A binder for this site on bacterial ribose 5-phosphate isomerase B faces a mixed chemical problem. Greasy leucine, isoleucine and valine side chains lie among charged groups and exposed backbone, so covering the nonpolar surface risks burying a polar group without a partner.

Target sequence: MKIIIGSDHAGFDLKEEIKAFLETELGHEVEDVGVFNKDSADYPVMAQKVAGAITEEKFPFGILICGTGIGMSIAANRYKGVRAALCHNILTARLSRQHNDANILAMGGRIIGVSLAQEMVREFLTTSFEGGRHKRRIDQID

The starting binder is a 70-residue helical miniprotein: SRLSPAYERRGVLIEIAMLRASGMPRSDVILTLQLMKRVYERKRDAGEEPAVNEEIARVLQEEIEWWRRQ

Folding the sequences together gives this model.
Amino acid sequence: MKIIIGSDHAGFDLKEEIKAFLETELGHEVEDVGVFNKDSADYPVMAQKVAGAITEEKFPFGILICGTGIGMSIAANRYKGVRAALCHNILTARLSRQHNDANILAMGGRIIGVSLAQEMVREFLTTSFEGGRHKRRIDQID
Amino acid sequence: SRLSPAYERRGVLIEIAMLRASGMPRSDVILTLQLMKRVYERKRDAGEEPAVNEEIARVLQEEIEWWRRQ
């Protein structure tokens, strides 16, 4: 499937590993909106590009990485139809899909090691939304 | 490098600390730790830095056992 990814400078190294993982191990097509080096960058710029593409339904899922993931979650959730989930572990990535129909995974590039992040991404992209009472609840957000 | 084995272990220790502080149900914490341990066991079994990944898996198993006793 097509995945859109972005990071600031603090998320750059992890973003590059996740991009490679998506392309080579999971076989997905990846659109990378940057950053492309470690120079200081303003995380809302990348959040806007990823969230905008999700809002326009050009991509089913997005991934945003900054130092803690918090800023990316805040910025992305300003966009209508975006449900960005800040996840810390494999279970929260799973639950964000099962219960919250999250369409963007936000992660902390200064916190999460590559192996855990790769598994969080796999879990996020392979877990189905449960619907039912969860759909009734998320429909109240917008 | 943030890609080193030491950095991976640091991230595991951070998550253990966060889980202890989280207030999540014990069963959800144990499930989370089991999912994490499986990642490192798979890498060990695939021959990826097996001593390092075995040590991380053992740290996670010790944490699971601590939670089972709470």

All structures and binding changes here are computed by a model, with nothing measured. Each variant is compared with the parent, the best design so far, and substitutions always refer to the binder.

## Variant 1: helix 1 and the following loop

Tyr7Glu, Glu8Lys, Glu15Gln and Met24Asn give a large predicted loss. In the parent, binder Tyr7, Glu8 and Glu15 hydrogen-bond to the target, at the Arg110 backbone, the Val114 to Leu116 backbone and Asn89 respectively, while Met24 only grazes target Leu91. The variant has no reliable placement, so the damage is hard to assign.

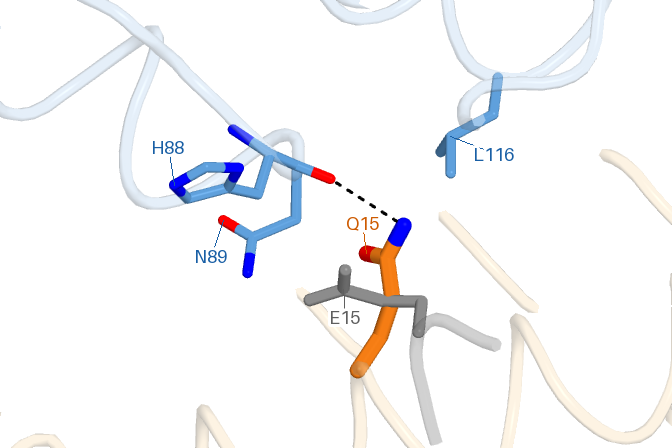
Glu15Gln near target His88, Asn89 and Leu116, with the old side chain in gray, the new one in orange and target residues in blue. In every panel, a dashed line is a polar contact in that particular model; the description keeps to bonds found in a majority of the models.

## Variant 2: leucines in helix 1

Glu8Leu with Met18Leu also brings a large predicted loss. Binder Glu8 sits where a target helix begins, and its carboxylate probably satisfies the free backbone NH groups there. Leucine cannot do this and merely brushes target Val114. Position 18 gives up its packing on target His88 for a faint touch of Ile111, and binder Glu15 loses its hydrogen bond too.

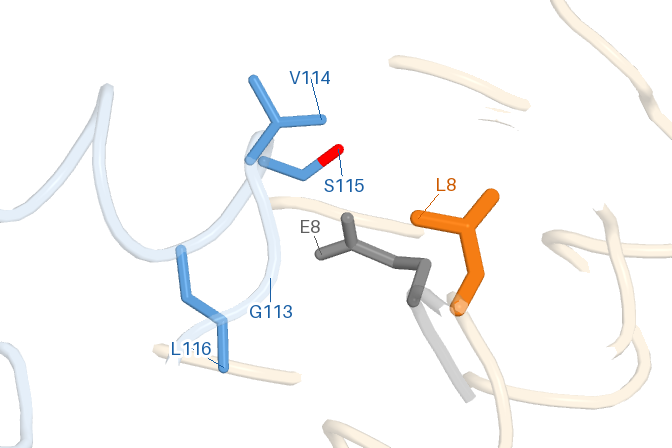
Glu8Leu beside target Gly113, Val114, Ser115 and Leu116.

## Variant 3: positions 31 and 40

The prediction for Leu31Gln and Tyr40Phe, both in helix 2, is a large loss. Binder Leu31 lightly touches target Leu91 and Arg94, and Tyr40 rests on target Ser115 and Leu116. One substitution adds polarity and the other removes a hydroxyl, but with no dependable pose, neither can be singled out.

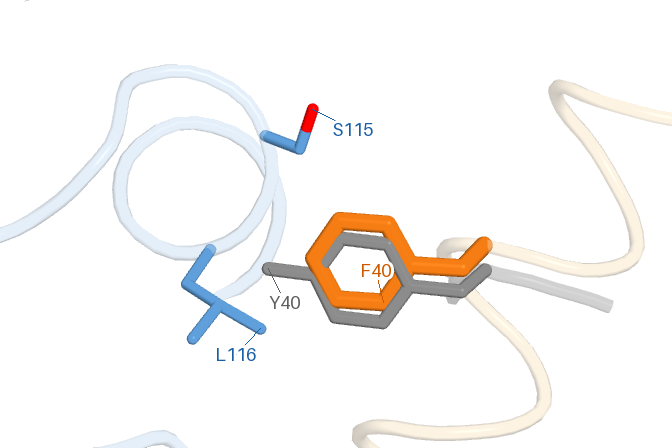
Tyr40Phe next to target Ser115 and Leu116.

## Variant 4: positions 7, 19 and 24

Tyr7His, Leu19Asn and Met24Phe produce a large predicted loss. Histidine may be too short to reproduce the tyrosine's hydrogen bond to the target's Arg110 backbone. The other two positions only skim target Asn89 and Leu91 in the parent, and the variant's placement is too uncertain to interpret.

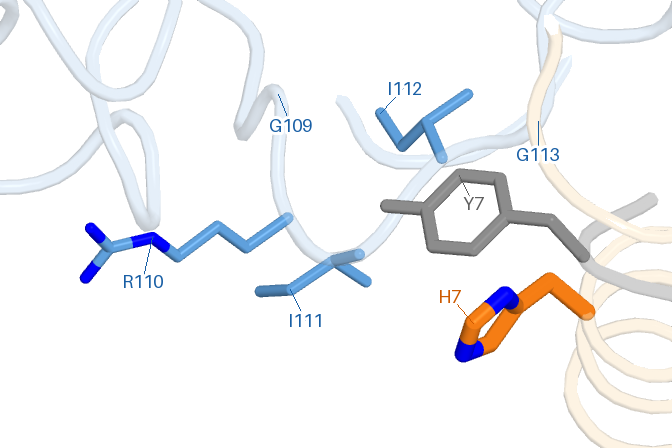
Tyr7His along the target loop from Gly109 to Gly113.

## Variant 5: positions 8, 18 and 40

A large predicted loss follows Glu8Gln, Met18Ile and Tyr40Met. Glutamine keeps glutamate's shape but lacks the charge that should suit the start of the target helix. The binder side chains packing on target His88, Ser115 and Leu116 also change shape, and the model finds no convincing pose.

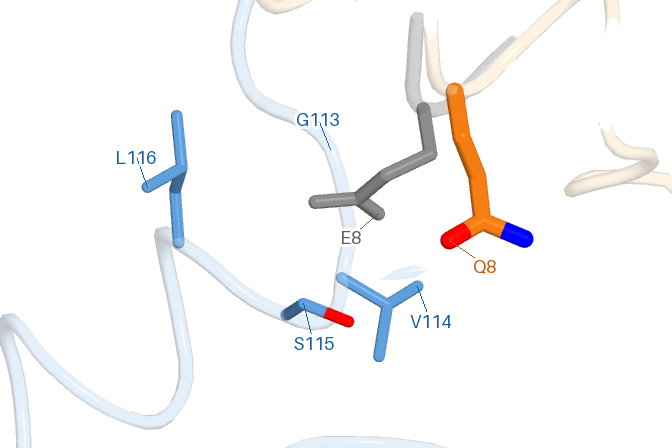
Glu8Gln near target Gly113 to Leu116, with the variant laid onto the parent's pose.

## Variant 6: the N-terminal loop and helix 2

Leu3Asn, Asp28Tyr, Tyr40Ile and Arg42Lys give a predicted loss. The binder docks differently. Position 3 leaves target Glu17 and Val114 to hydrogen-bond with Arg78. Position 28 leaves target Leu91, bonding to the Leu86 backbone and packing on His88 and Thr92. These new contacts apparently cannot replace the packing of binder Tyr40 and the salt bridge from Arg42 to target Glu119, which both disappear.

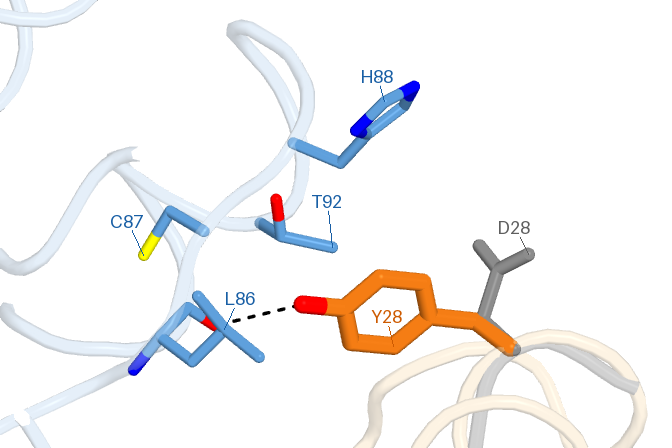
Asp28Tyr among target Leu86, Cys87, His88 and Thr92, with the parent laid onto the new pose.

## Variant 7: larger side chains on helices 1 and 2

With Glu8Tyr, Gly11Val, Leu31Trp and Met36Trp, the predicted loss is large. Binder Gly11 lies close to target Ile111, and Met36 already packs on target Leu116, so added bulk may crowd the interface. The carboxylate at position 8 is gone as well. No trustworthy pose is available to test either explanation.

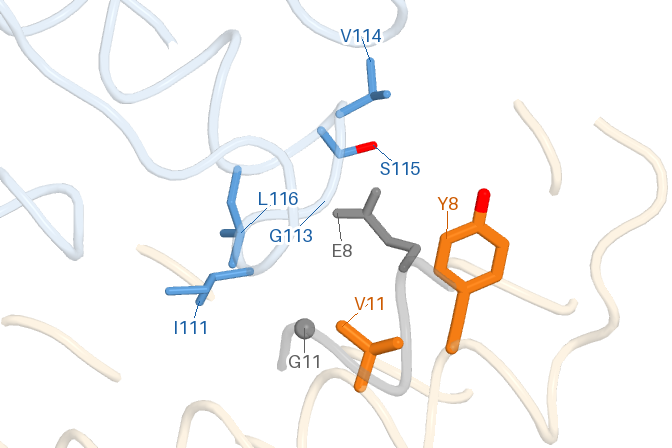
Glu8Tyr and Gly11Val near target Ile111 and Gly113 to Leu116, with the variant laid onto the parent's pose.

## Variant 8: positions 3 and 36

Leu3Phe and Met36Arg lead to a large predicted loss. The phenylalanine keeps leucine's contacts with target Glu17 and Val114 and adds Asp13 and Leu14, while the arginine still packs on target Leu116. Binder Tyr7 gains a bond to the target's Ile111 backbone, but Glu8 loses its bond to Leu116, and Glu15 and Met18 lose packing. A broader contact in one place can coincide with a poorer fit elsewhere.

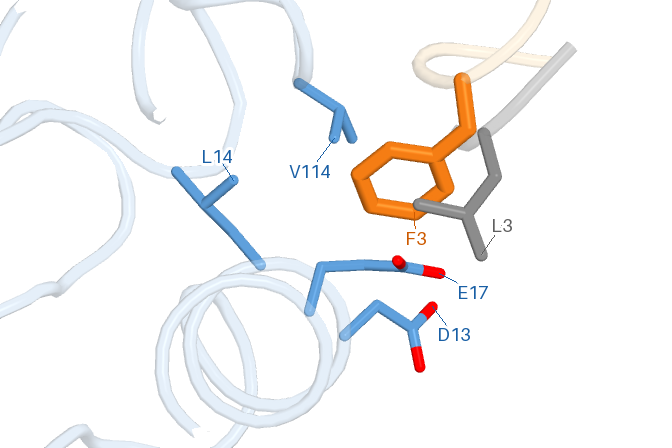
Leu3Phe against target Asp13, Leu14, Glu17 and Val114.

## Variant 9: aromatics at 12 and 28

Val12Trp plus Asp28Tyr registers a large predicted loss. In the parent, binder Val12 grazes target Leu116 and Asp28 packs on target Leu91. The rings may be too big for these places, though the model cannot settle on a pose that would show it.

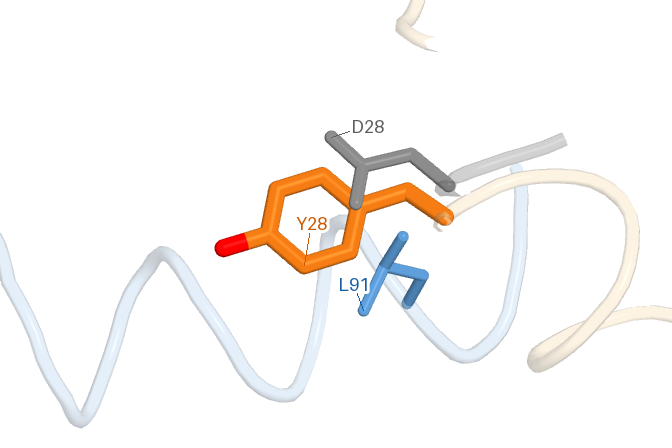
Asp28Tyr beside target Leu91, with the variant laid onto the parent's pose.

## Variant 10: shorter side chains

Leu3Val, Arg10Asn and Glu15Asp come out as a large predicted loss. Each seems to lose reach. Valine keeps target Val114 but misses Glu17, asparagine drops the bond to the target's Arg110 backbone, and aspartate leaves target Asn89, only skimming Leu116. Binder Glu8, Met18 and Thr32 shed contacts too.

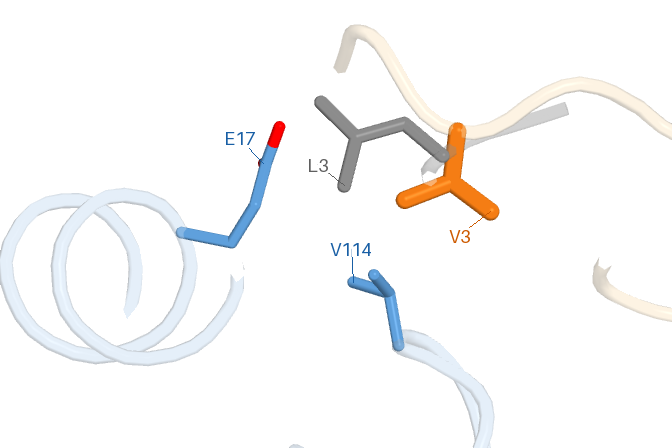
Leu3Val near target Glu17 and Val114.

## Variant 11: the leucines at 31 and 35

For Leu31Val and Leu35Gln, the model predicts a large loss. These helix 2 residues face the target's Ile90 and Leu91, with Leu35 packed on Ile90. A shorter side chain and a polar amide probably cover this greasy patch poorly, but the pose is unresolved.

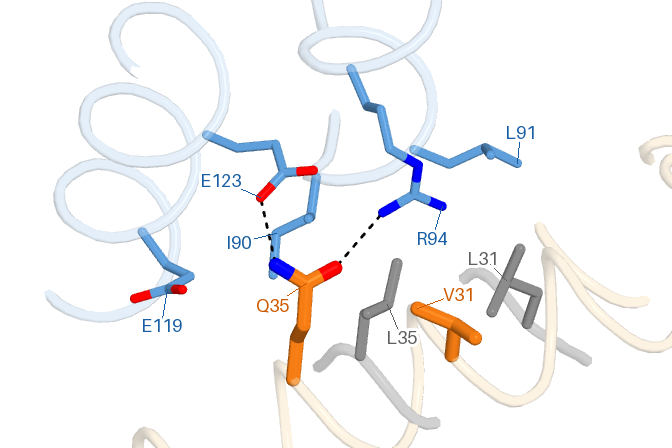
Leu35Gln and Leu31Val near target Ile90, Leu91, Arg94, Glu119 and Glu123.

## Variant 12: positions 28 and 58

Asp28Leu and Arg58Ala yield a predicted gain, and this variant becomes the parent. Leucine actually touches target Leu91 less than aspartate did, and position 58, in helix 3, has no lasting target contact before or after. The contacts do not explain the gain. Removing a charge beside a nonpolar residue may help, though Asp28Tyr also did that in two losing combinations.

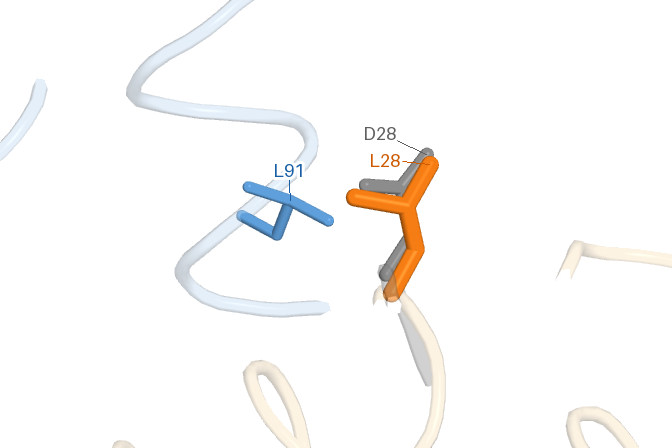
Asp28Leu beside target Leu91.

## Variant 13: helix 1 and the approach to helix 3

Glu15Thr, Glu48Asn, Pro50Ala and Asn53Ser bring a predicted gain and are carried forward. Threonine gives up the hydrogen bond to target Asn89 and only brushes His88, Asn89 and Leu116, so that bond is evidently dispensable. The other three positions make no steady target contact.

Binder Arg2 moves away from the like-charged target Arg110, forming a salt bridge with target Asp13 and packing on Phe12 and Glu16, while binder Tyr7 lets go of Arg110. Better charge pairing may contribute, though no single substitution can be credited.

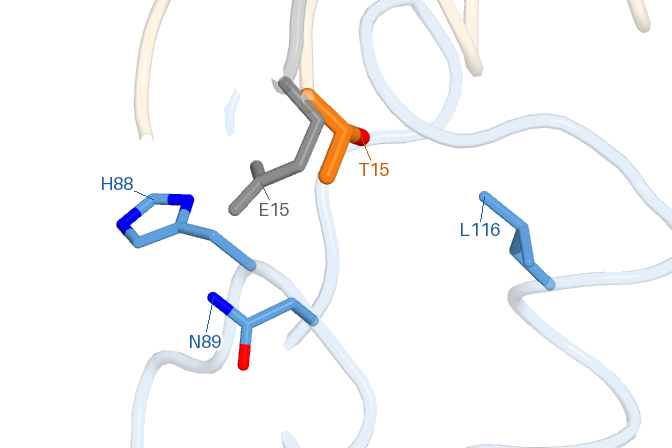
Glu15Thr near target His88, Asn89 and Leu116.

## Variant 14: positions 12, 13 and 31

Val12Asn, Leu13Arg and Leu31Met give a predicted gain, making this the new parent. Methionine packs on target Leu91 where leucine only grazed it, plausibly because it is long, flexible and nonpolar. Neither new helix 1 residue holds a target contact. Binder Glu8 picks up a bond to the target's Val114 backbone, while Arg2 and Tyr7 lose packing on target Phe12 and Ile112, respectively. The credit belongs to the set.

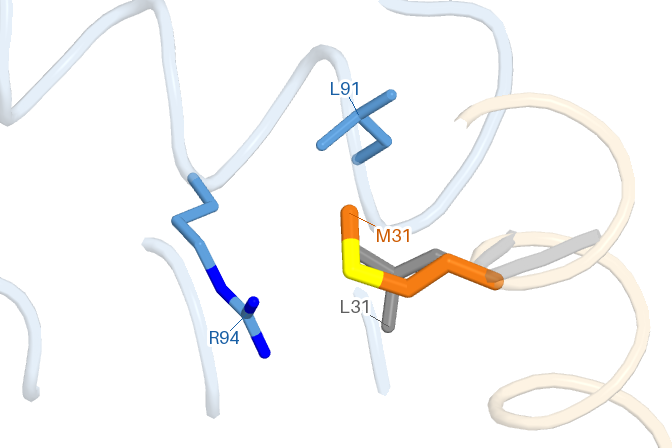
Leu31Met beside target Leu91 and Arg94.

## Variant 15: positions 3, 19 and 43

Leu3His, Leu19Gln and Lys43Asn result in a large predicted loss. Histidine keeps target Val114 but drops Asp13 and Glu17. Position 19 still brushes target Asn89, and position 43 still hydrogen-bonds to target Ser115. However, the pose shifts, pulling binder Met36 and Tyr40 off target Leu116 and Tyr7 off Gly113, which may account for the loss.

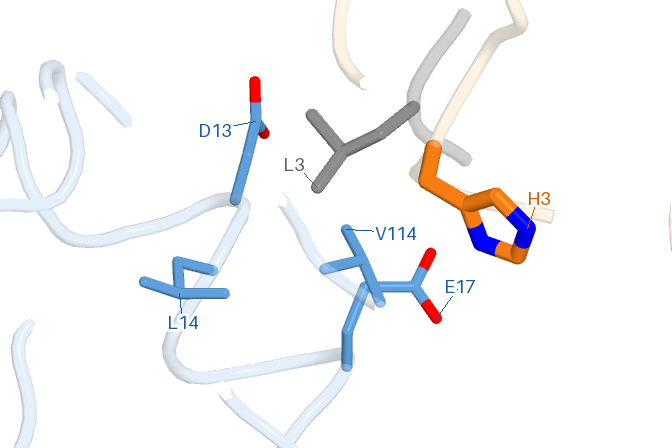
Leu3His near target Asp13, Leu14, Glu17 and Val114.

## Variant 16: positions 2 and 19

Arg2Tyr with Leu19Arg shows a large predicted loss. Binder Arg2 now lies against target Glu16 and Glu17, with a backbone hydrogen bond to Glu17, so tyrosine removes a positive charge from an acidic patch. Position 19, which only grazed target Asn89, gains a charge. No credible pose emerges to separate the effects.

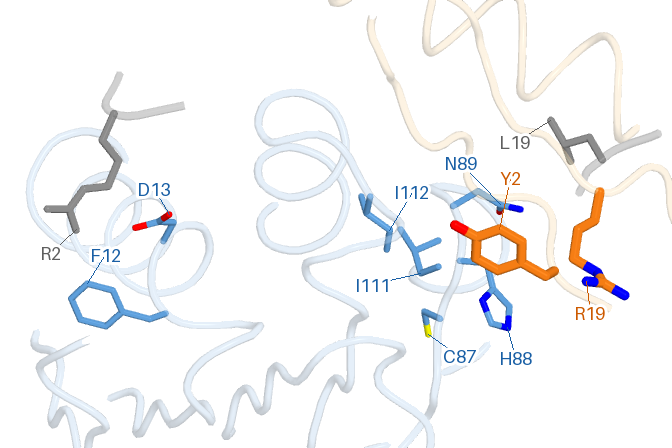
Arg2Tyr and Leu19Arg with target Phe12, Asp13, Cys87, His88, Asn89, Ile111 and Ile112, with the variant laid onto the parent's pose.

## What the target asks of a binder

The best design is variant 14, a large predicted gain over the start with a confidently modelled interface. It carries Val12Asn, Leu13Arg, Glu15Thr, Asp28Leu, Leu31Met, Glu48Asn, Pro50Ala, Asn53Ser and Arg58Ala.

Final sequence: SRLSPAYERRGNRITIAMLRASGMPRSLVIMTLQLMKRVYERKRDAGNEAAVSEEIAAVLQEEIEWWRRQ

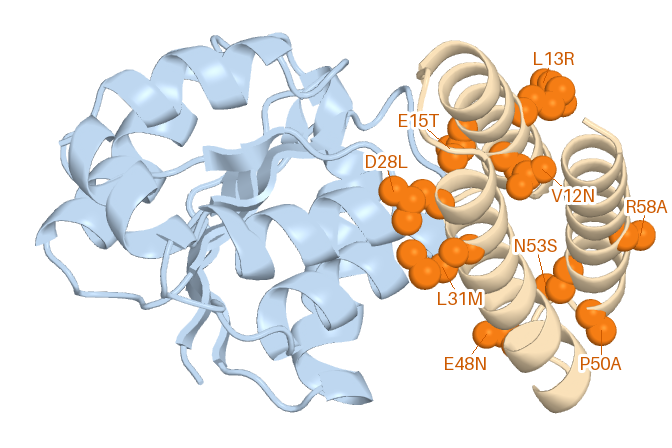
The final complex, with the target in pale blue, the binder in pale orange and side chains that differ from the start as orange spheres.

Every variant combines substitutions, so these preferences are inferences. The predictions favor a glutamate at binder position 8, bonded to the start of the target helix at Val114 and Ser115. Nearby, they favor Tyr7 reaching the target's Gly109 backbone, and Arg2 and Leu3 lying on the acidic patch around target Glu17, with the leucine also covering Val114.

Across the middle, they favor mostly nonpolar packing: binder Ile14 on target Ile111, Met18 on His88, Met31 and Thr32 on Leu91, Leu35 on Ile90, and Met36 and Tyr40 on Leu116. At the edge, binder Val39 packs on target Ser115 and Glu119, Arg42 forms a salt bridge with Glu119, and Lys43 hydrogen-bonds to Ser115. Positions 15 and 28 do well with threonine and leucine in light contact.

The predictions argue against replacing Glu8, Leu3 or Tyr40, since every variant that does so loses. They also discourage bulky aromatics at 12, 28, 31 and 36, and polar side chains at 31 and 35, facing the target's Ile90 and Leu91.